Student: The target is an Sm domain-containing protein from Trichonephila, possibly just one domain of it.

Target sequence: METGILFANIEKEVLESLLHQRVQINFNFDEKLIFSGYFRSFDAMFNVELTEVVNLYTGNSFGSGKFNGQNILYIRKDPLEYDHFFIRMDKK

Starting nanobody sequence: QVQLVESGGGLVQPGGSLRLSCAASGFLSSILNIAWFRQAPGKEREGVSWLWLEVDVETYVDSVKDRFTISRHNANNTVYLQMNMLKPEDTAIYYCAAKERSSRLYPNDPPRYWGQGTQVTVSS

Computed backbone of the complex, before any changes:
């Protein structure tokens, strides 16, 4: 994982270092279930709350999202700004 | 293939609560998310909240954040929308909808399956 952090056994201090930054959250390599957003908070069970959420496959935006920590594969700083960037669009 | 039946709408005072139910049946393994949409008089239908089934992700629009909670009961395939601190602007017909998993390159496919809708009215 060159840019991602495996979520299993992640240390609290590492997760805290990502707070208030835009991150990507991935699940089981399912490309339809990749979300980005600003990392707002996490709880004792490592469930994650994001704001300004985008599903990177559909391009849909949401005000907030709650992510079950048991299902997260890994988290990383978002390498792209998605405020105006959608899933790649093919030209005709 | 997938059927959705809403219930739980009604008349409530501002500040009150309602819980909407969406009984889902059929071939649910093909479904990416189950969502609640609403349509107020004279307005376009808008999404409110989504439950992303495989990974148990909840997403919300800003206007309902911290007031509405989407959840499900696994044993009976029912999705709920708990609505608290209701405001007159929440008055609308609320629809349950299901979006199929898709191989399309572009986003924004509308949900394939829709329920009949249930009226929520918030007035004093």
């Amino acid at each position: 994982m060159e840019t991602g952090i495996l979520f299993a056994n992640i240390e609290k201090e590492v997760l805290e270092s990502l707070l208030h930054q835009r991150v990507q959250i991935n699940f089981n390599f399912d490309e339809k279930l990749i979300f980005s957003g600003y990392f707002r908070s996490f709880d004792a069970m490592f469930n994650v709350e994001l704001t300004e959420v985008v599903n990177l496959y559909t391009g849909n935006s949401f005000g907030s999202g709650k992510f079950n920590g048991q299902n997260i594969l890994y988290i990383r700083k978002d390498p792209l700004e998605y405020d105006h960037f959608f899933i790649r669009m093919d030209k005709k | 293939q997938v059927q959705l039946v809403e219930s739980g709408g009604g008349l409530v005072q501002p500040g009150g609560s309602l819980r909407l139910s969406c009984a889902a049946s059929g071939f649910l393994s093909s479904i990416l998310n189950i969502a609640w949409f609403r349509q107020a008089p004279g307005k376009e239908r808008e999404g409110v909240s989504w439950l992303w089934l495989e990974v148990d992700v909840e997403t919300y629009v800003d206007s309902v954040k911290d007031r509405f909670t989407i959840s499900r009961h696994n044993a009976n395939n029912t999705v709920y929308l708990q609505m608290n601190m209701l405001k007159p602007e929440d008055t609308a017909i609320y629809y349950c909808a299901a979006k199929e998993r898709s191989s399309r390159l572009y986003p924004n496919d509308p949900p394939r399956y829709w329920g009949q809708g249930t009226q929520v009215t918030v007035s004093s």

Tutor: All structures and binding effects here are computational predictions, with no experimental measurements behind them.

Student: Numbering each chain sequentially, is it true that R112K in the nanobody would leave binding unaffected?

Tutor: Yes, predicted binding is essentially unaffected. Neither arginine nor lysine makes a steady target contact from this CDR3 position, and the positive charge is preserved. A backbone hydrogen bond between binder S102 and target K32 disappears at no apparent cost. The starting design remains the parent, the best design so far.

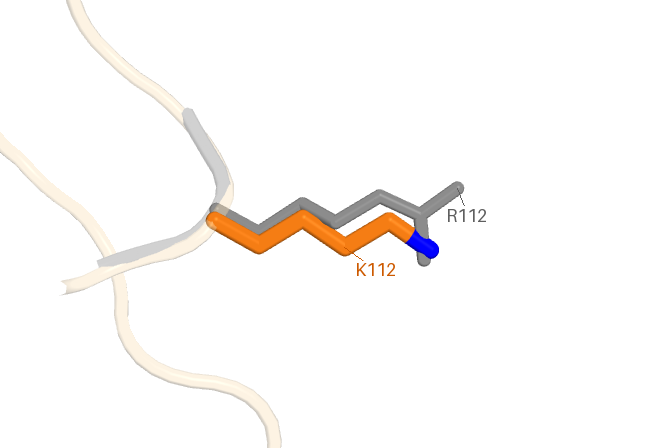
R112K has no target residue near enough to draw; close-ups show the old side chain in gray, the new in orange and target residues in blue. Each close-up shows one of several predicted models, with close polar atoms joined by dashes; the text goes by what most predictions agree on, which may be fewer bonds.

Student: How would V57Y change the binder's engagement with the target?

Tutor: It greatly weakens predicted engagement. In the parent, this CDR2 valine nestles against the target's F27, F35 and F67. The mutant has no reliable docked arrangement, so its contacts are unknown. Tyrosine is probably too bulky for a hydrophobic site that valine already fills.

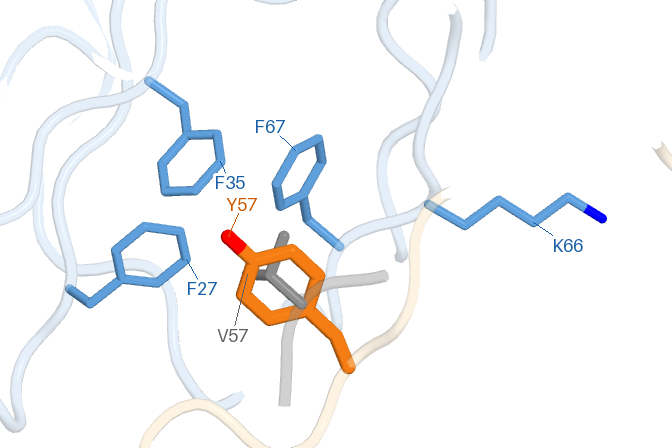
V57Y with target F27, F35, K66 and F67.

Student: How do you rate V55A?

Tutor: Most likely neutral for predicted binding. This CDR2 valine touches target F27 and L33, and has a backbone hydrogen bond to target N71. Alanine gives up L33 but keeps the rest. Elsewhere, binder D56 settles against target N68, while binder E54, T59 and S102 lose contacts. The full valine side chain seems dispensable, but the parent stays.

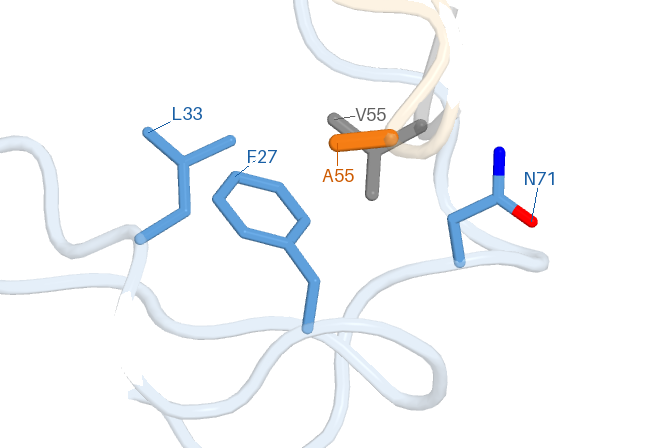
V55A with target F27, L33 and N71.

Student: Does T59S compromise recognition of the target?

Tutor: Yes, predicted recognition is severely compromised. The CDR2 threonine lies against target F62 and G65, whereas the serine mutant cannot be placed with confidence. Serine keeps the hydroxyl but lacks the methyl group, so the cost may come from lost nonpolar contact or a weaker preference for an extended backbone.

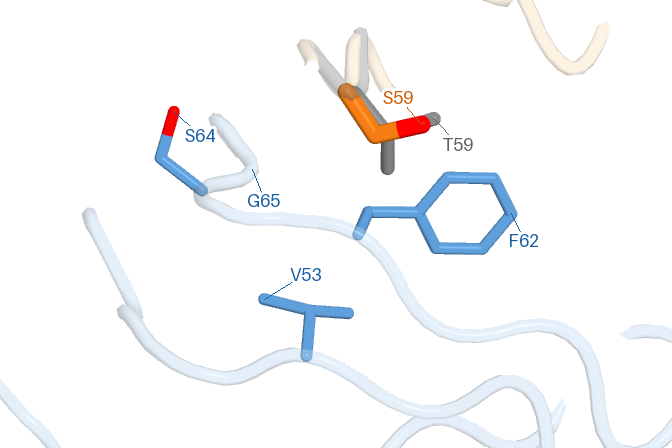
T59S, laid onto the parent's pose, with target V53, F62, S64 and G65.

Student: Following L105T, how does the binder compare with the parent?

Tutor: It is predicted to bind comparably. The CDR3 leucine only grazes target D90, and threonine only grazes target Y57. Binder T59 also loses contact with target G65. With so little interaction at position 105, a smaller, more polar residue seems to matter little, and the edit is not kept.

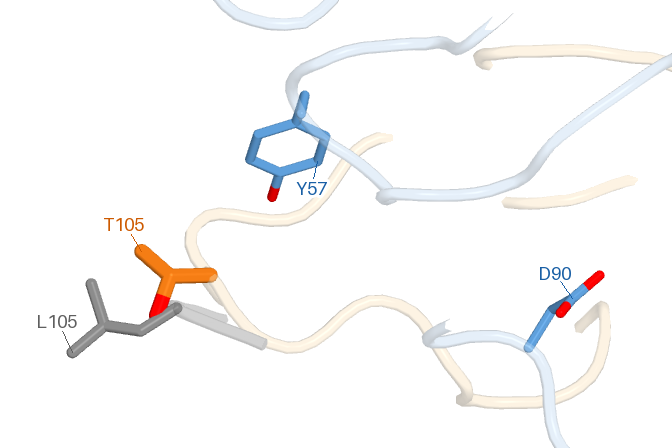
L105T with target Y57 and D90.

Student: Is it true that T59P would leave binding unaffected?

Tutor: No, predicted binding drops sharply. Threonine's fit against target F62 and G65 gives way to a complex too uncertain to interpret. Its binder neighbors, E58 and Y60, form backbone hydrogen bonds with target K66, G63 and S64, much as paired strands do. Proline restricts the backbone and lacks an amide hydrogen, so it could distort that stretch.

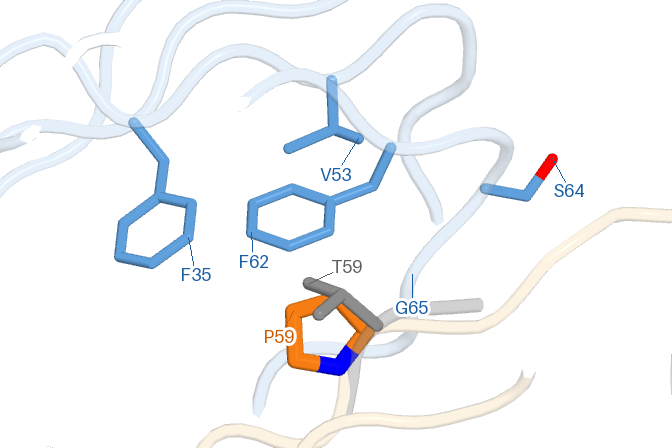
T59P with target F35, V53, F62, S64 and G65.

Student: What would T59E do to engagement?

Tutor: It weakens it greatly in the prediction, again leaving no dependable binding arrangement. Glutamate puts a longer, charged side chain where threonine meets target F62 and G65. Burying a carboxylate beside an aromatic ring is usually costly, which may be the trouble here.

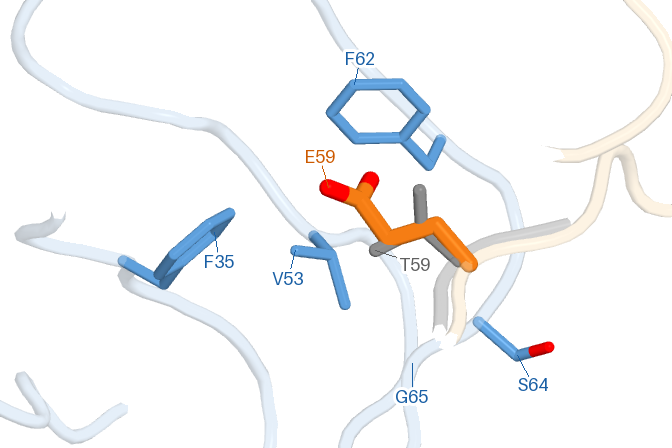
T59E, laid onto the parent's pose, with target F35, V53, F62, S64 and G65.

Student: How would you rate L105E?

Tutor: Its predicted effect is about neutral. Where leucine brushes target D90, glutamate rests against target Y57, and binder R101 gains a backbone hydrogen bond to target K32. These added contacts bring no clear benefit, so the parent is unchanged.

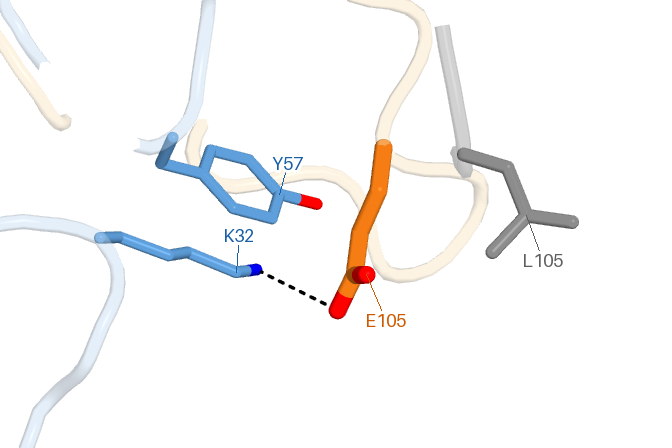
L105E, with the parent laid onto the mutant's pose, beside target K32 and Y57.

Student: Does N33A compromise recognition?

Tutor: No, predicted recognition improves. Neither residue at this CDR1 position makes steady contact with the target. However, binder W52 and K99 both come to rest against target T58, while contacts vanish between binder E54 and target L33 and between binder T59 and target G65. The smaller side chain may let the surrounding loops settle differently, though the contacts do not establish the cause. This mutant becomes the parent.

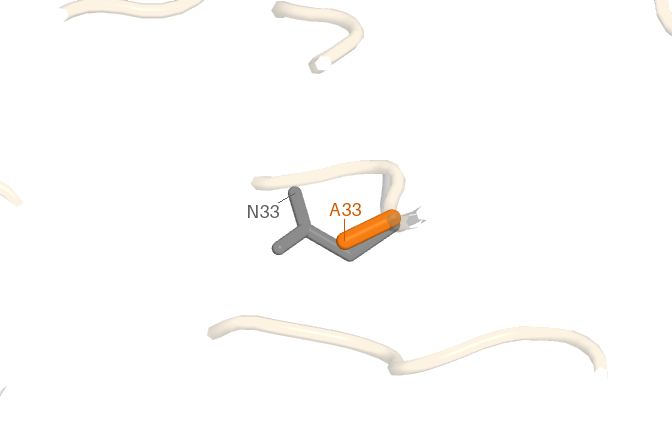
N33A, with no target residue near enough to draw.

Student: With T59I added, how does the binder compare with this new parent?

Tutor: It is predicted to bind far worse. Isoleucine keeps threonine's contact with target F62 and also reaches target V53, but binder W52 loses hold of target N55 and T58. Binder E54 also moves away from the like-charged target D30, which does not rescue the mutant. Isoleucine branches just as threonine does, so its extra bulk or missing hydroxyl may be what unsettles the fit.

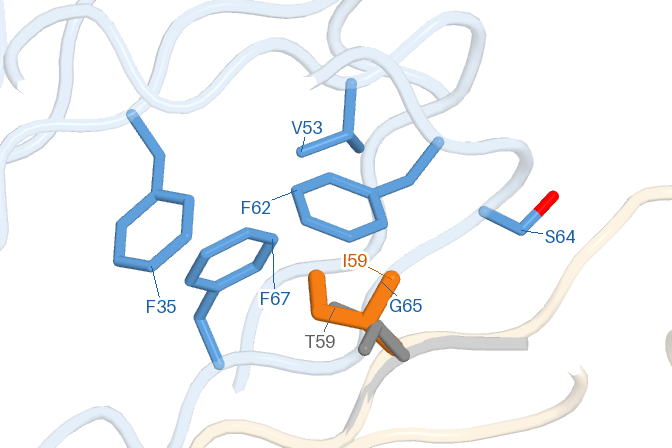
T59I with target F35, V53, F62, S64, G65 and F67.

Student: Would V57T leave binding unaffected?

Tutor: No, predicted binding falls steeply. Threonine retains valine's contact with target F67 but loses F27 and F35. Binder E58 no longer leans on target K66, although binder T59 regains target G65. Valine and threonine are nearly the same shape, which suggests that a hydroxyl is unwelcome among these aromatic rings even when the size fits.

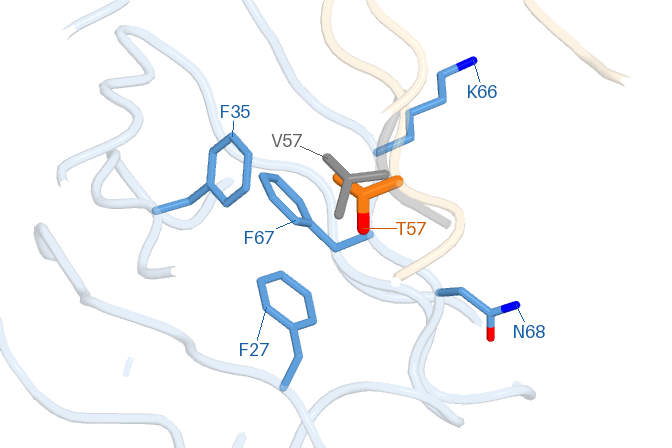
V57T with target F27, F35, K66, F67 and N68.

Student: How would T59L change engagement?

Tutor: It weakens predicted engagement, though less than the other edits here. Leucine still meets target F62, but binder W52 loses target N55, T58 and F62. As with isoleucine, a larger hydrophobic residue seems to disturb the nearby tryptophan. Taken with serine, proline and glutamate, this suggests a need for threonine's particular mix of size, branching and polarity.

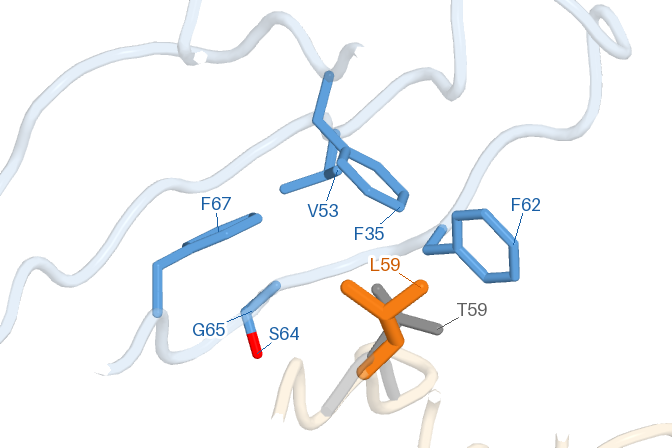
T59L with target F35, V53, F62, S64, G65 and F67.

Student: How do you rate E54S?

Tutor: Most likely beneficial for predicted binding. The CDR2 glutamate sits near target D30, bringing negative charges together. Serine instead fits against D30 and forms a hydrogen bond with it. Replacing repulsion with a short, neutral hydrogen-bonding partner plausibly explains the gain. The parent now carries N33A+E54S.

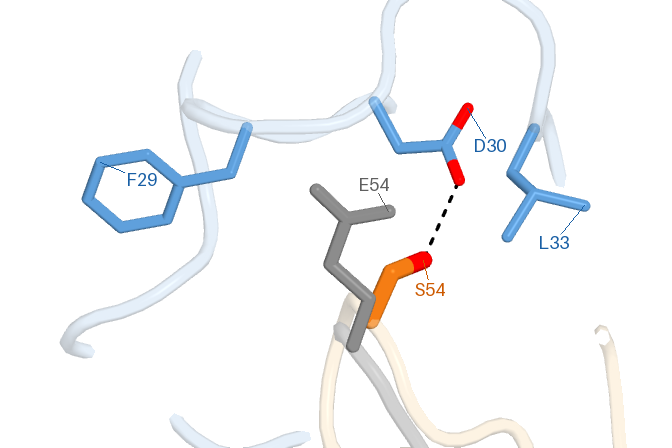
E54S with target F29, D30 and L33.

Student: Does V57D compromise recognition?

Tutor: Yes, severely, according to the prediction. Valine sits among target F27, F35 and F67, while the aspartate mutant finds no convincing placement. A carboxylate would have to shed its water to enter that site, with little to repay it.

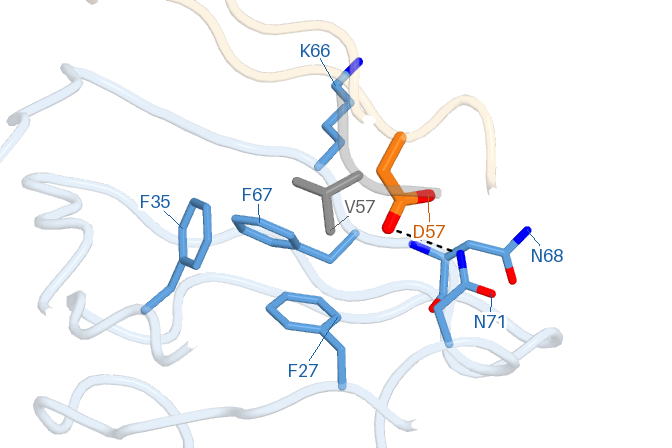
V57D with target F27, F35, K66, F67, N68 and N71.

Student: Following V57K, how does the binder compare with the parent?

Tutor: It is expected to bind far worse, and its position on the target is unresolved. Lysine is both long and charged, which seems a poor match for valine's place against target F27, F35 and F67. All the edits here point toward a compact, fully nonpolar side chain.

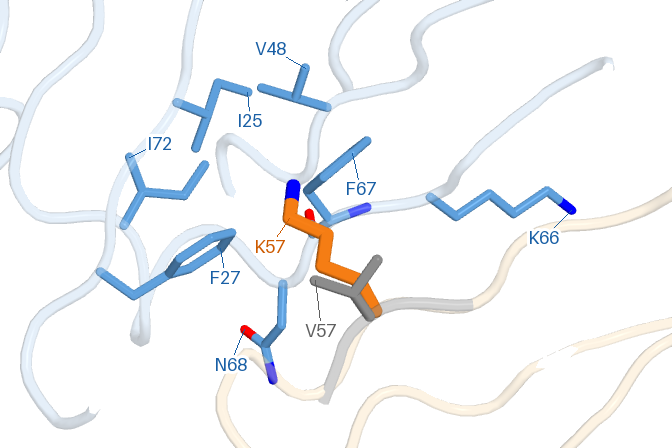
V57K, laid onto the parent's pose, with target I25, F27, V48, K66, F67, N68 and I72.

Student: Is it true that L105Q would leave binding unaffected?

Tutor: Yes, the prediction is essentially unchanged. In this parent, leucine skims target Y57 and T58, and glutamine sits more firmly against Y57. Like threonine and glutamate, it neither helps nor hurts noticeably, as one might expect at the rim of an interface. Leucine stays.

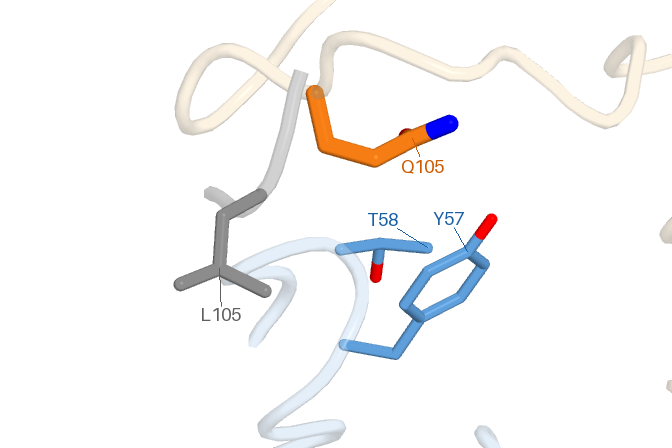
L105Q, with the parent laid onto the mutant's pose, beside target Y57 and T58.

Student: How would R101F change engagement?

Tutor: It weakens predicted engagement. The CDR3 arginine forms a salt bridge with target D30, whereas phenylalanine makes only glancing contact with target D30 and Y57. Binder S54 also loses its close fit against D30. An aromatic ring apparently cannot replace the charge pairing, so arginine stays.

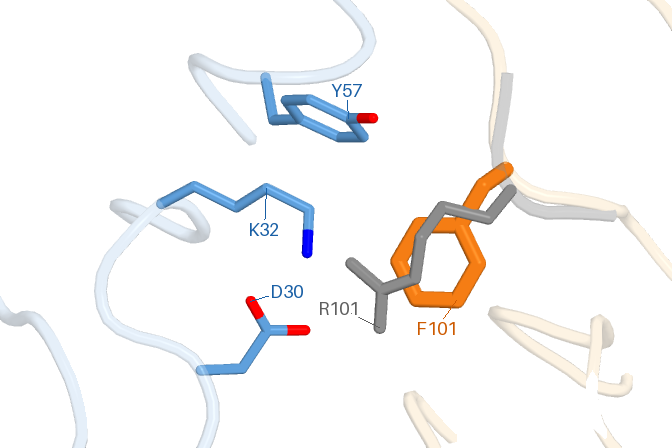
R101F with target D30, K32 and Y57.

Student: How would you rate Y106L?

Tutor: Most likely neutral in the prediction. Tyrosine and leucine both have only marginal contact with target T58 from this CDR3 position, so the ring seems to contribute little. Binder N108 gains a backbone-to-backbone hydrogen bond with target T58, without a clear benefit. The edit is not carried forward.

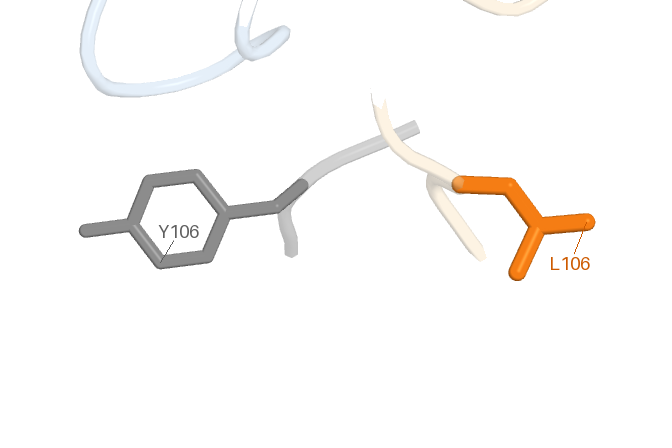
Y106L, with the parent laid onto the mutant's pose and no target residue near enough to draw.

Student: Which design is best overall?

Tutor: The one carrying N33A+E54S. It is predicted to bind far better than the starting nanobody, and its interface is modelled with confidence.

Final sequence: QVQLVESGGGLVQPGGSLRLSCAASGFLSSILAIAWFRQAPGKEREGVSWLWLSVDVETYVDSVKDRFTISRHNANNTVYLQMNMLKPEDTAIYYCAAKERSSRLYPNDPPRYWGQGTQVTVSS

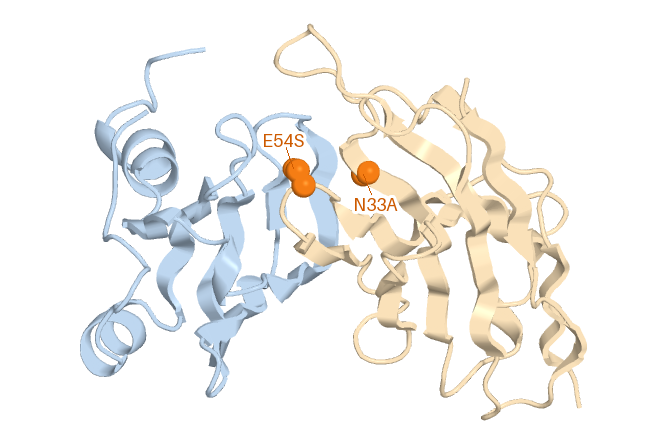
The whole final complex, with the target in pale blue, the binder in pale orange and the side chains changed by N33A+E54S as orange spheres.

Student: What does this target want from a binder?

Tutor: The predictions favor an interface built around CDR2, with a compact nonpolar valine at binder position 57 against target F27, F35 and F67, and threonine at binder position 59 against target F62. Binder W50 and W52 add aromatic contact with that same F62, and binder E58 and Y60 pair with the target's backbone. In the framework, binder K65 forms a salt bridge with target E49. These supporting residues are not varied, so their importance is inferred from contacts alone.

Around target D30, the predictions favor a small hydrogen-bonding residue at binder position 54 and a positive arginine at 101. Alanine is preferred to asparagine at binder position 33, apparently through an indirect effect. Binder positions 55, 105, 106 and 112 tolerate the edits tried without gaining from them.

The modelled results argue against bulk, polarity or charge at binder position 57, against even conservative replacements for binder T59, and against either placing a negative charge beside target D30 or removing its salt-bridge partner.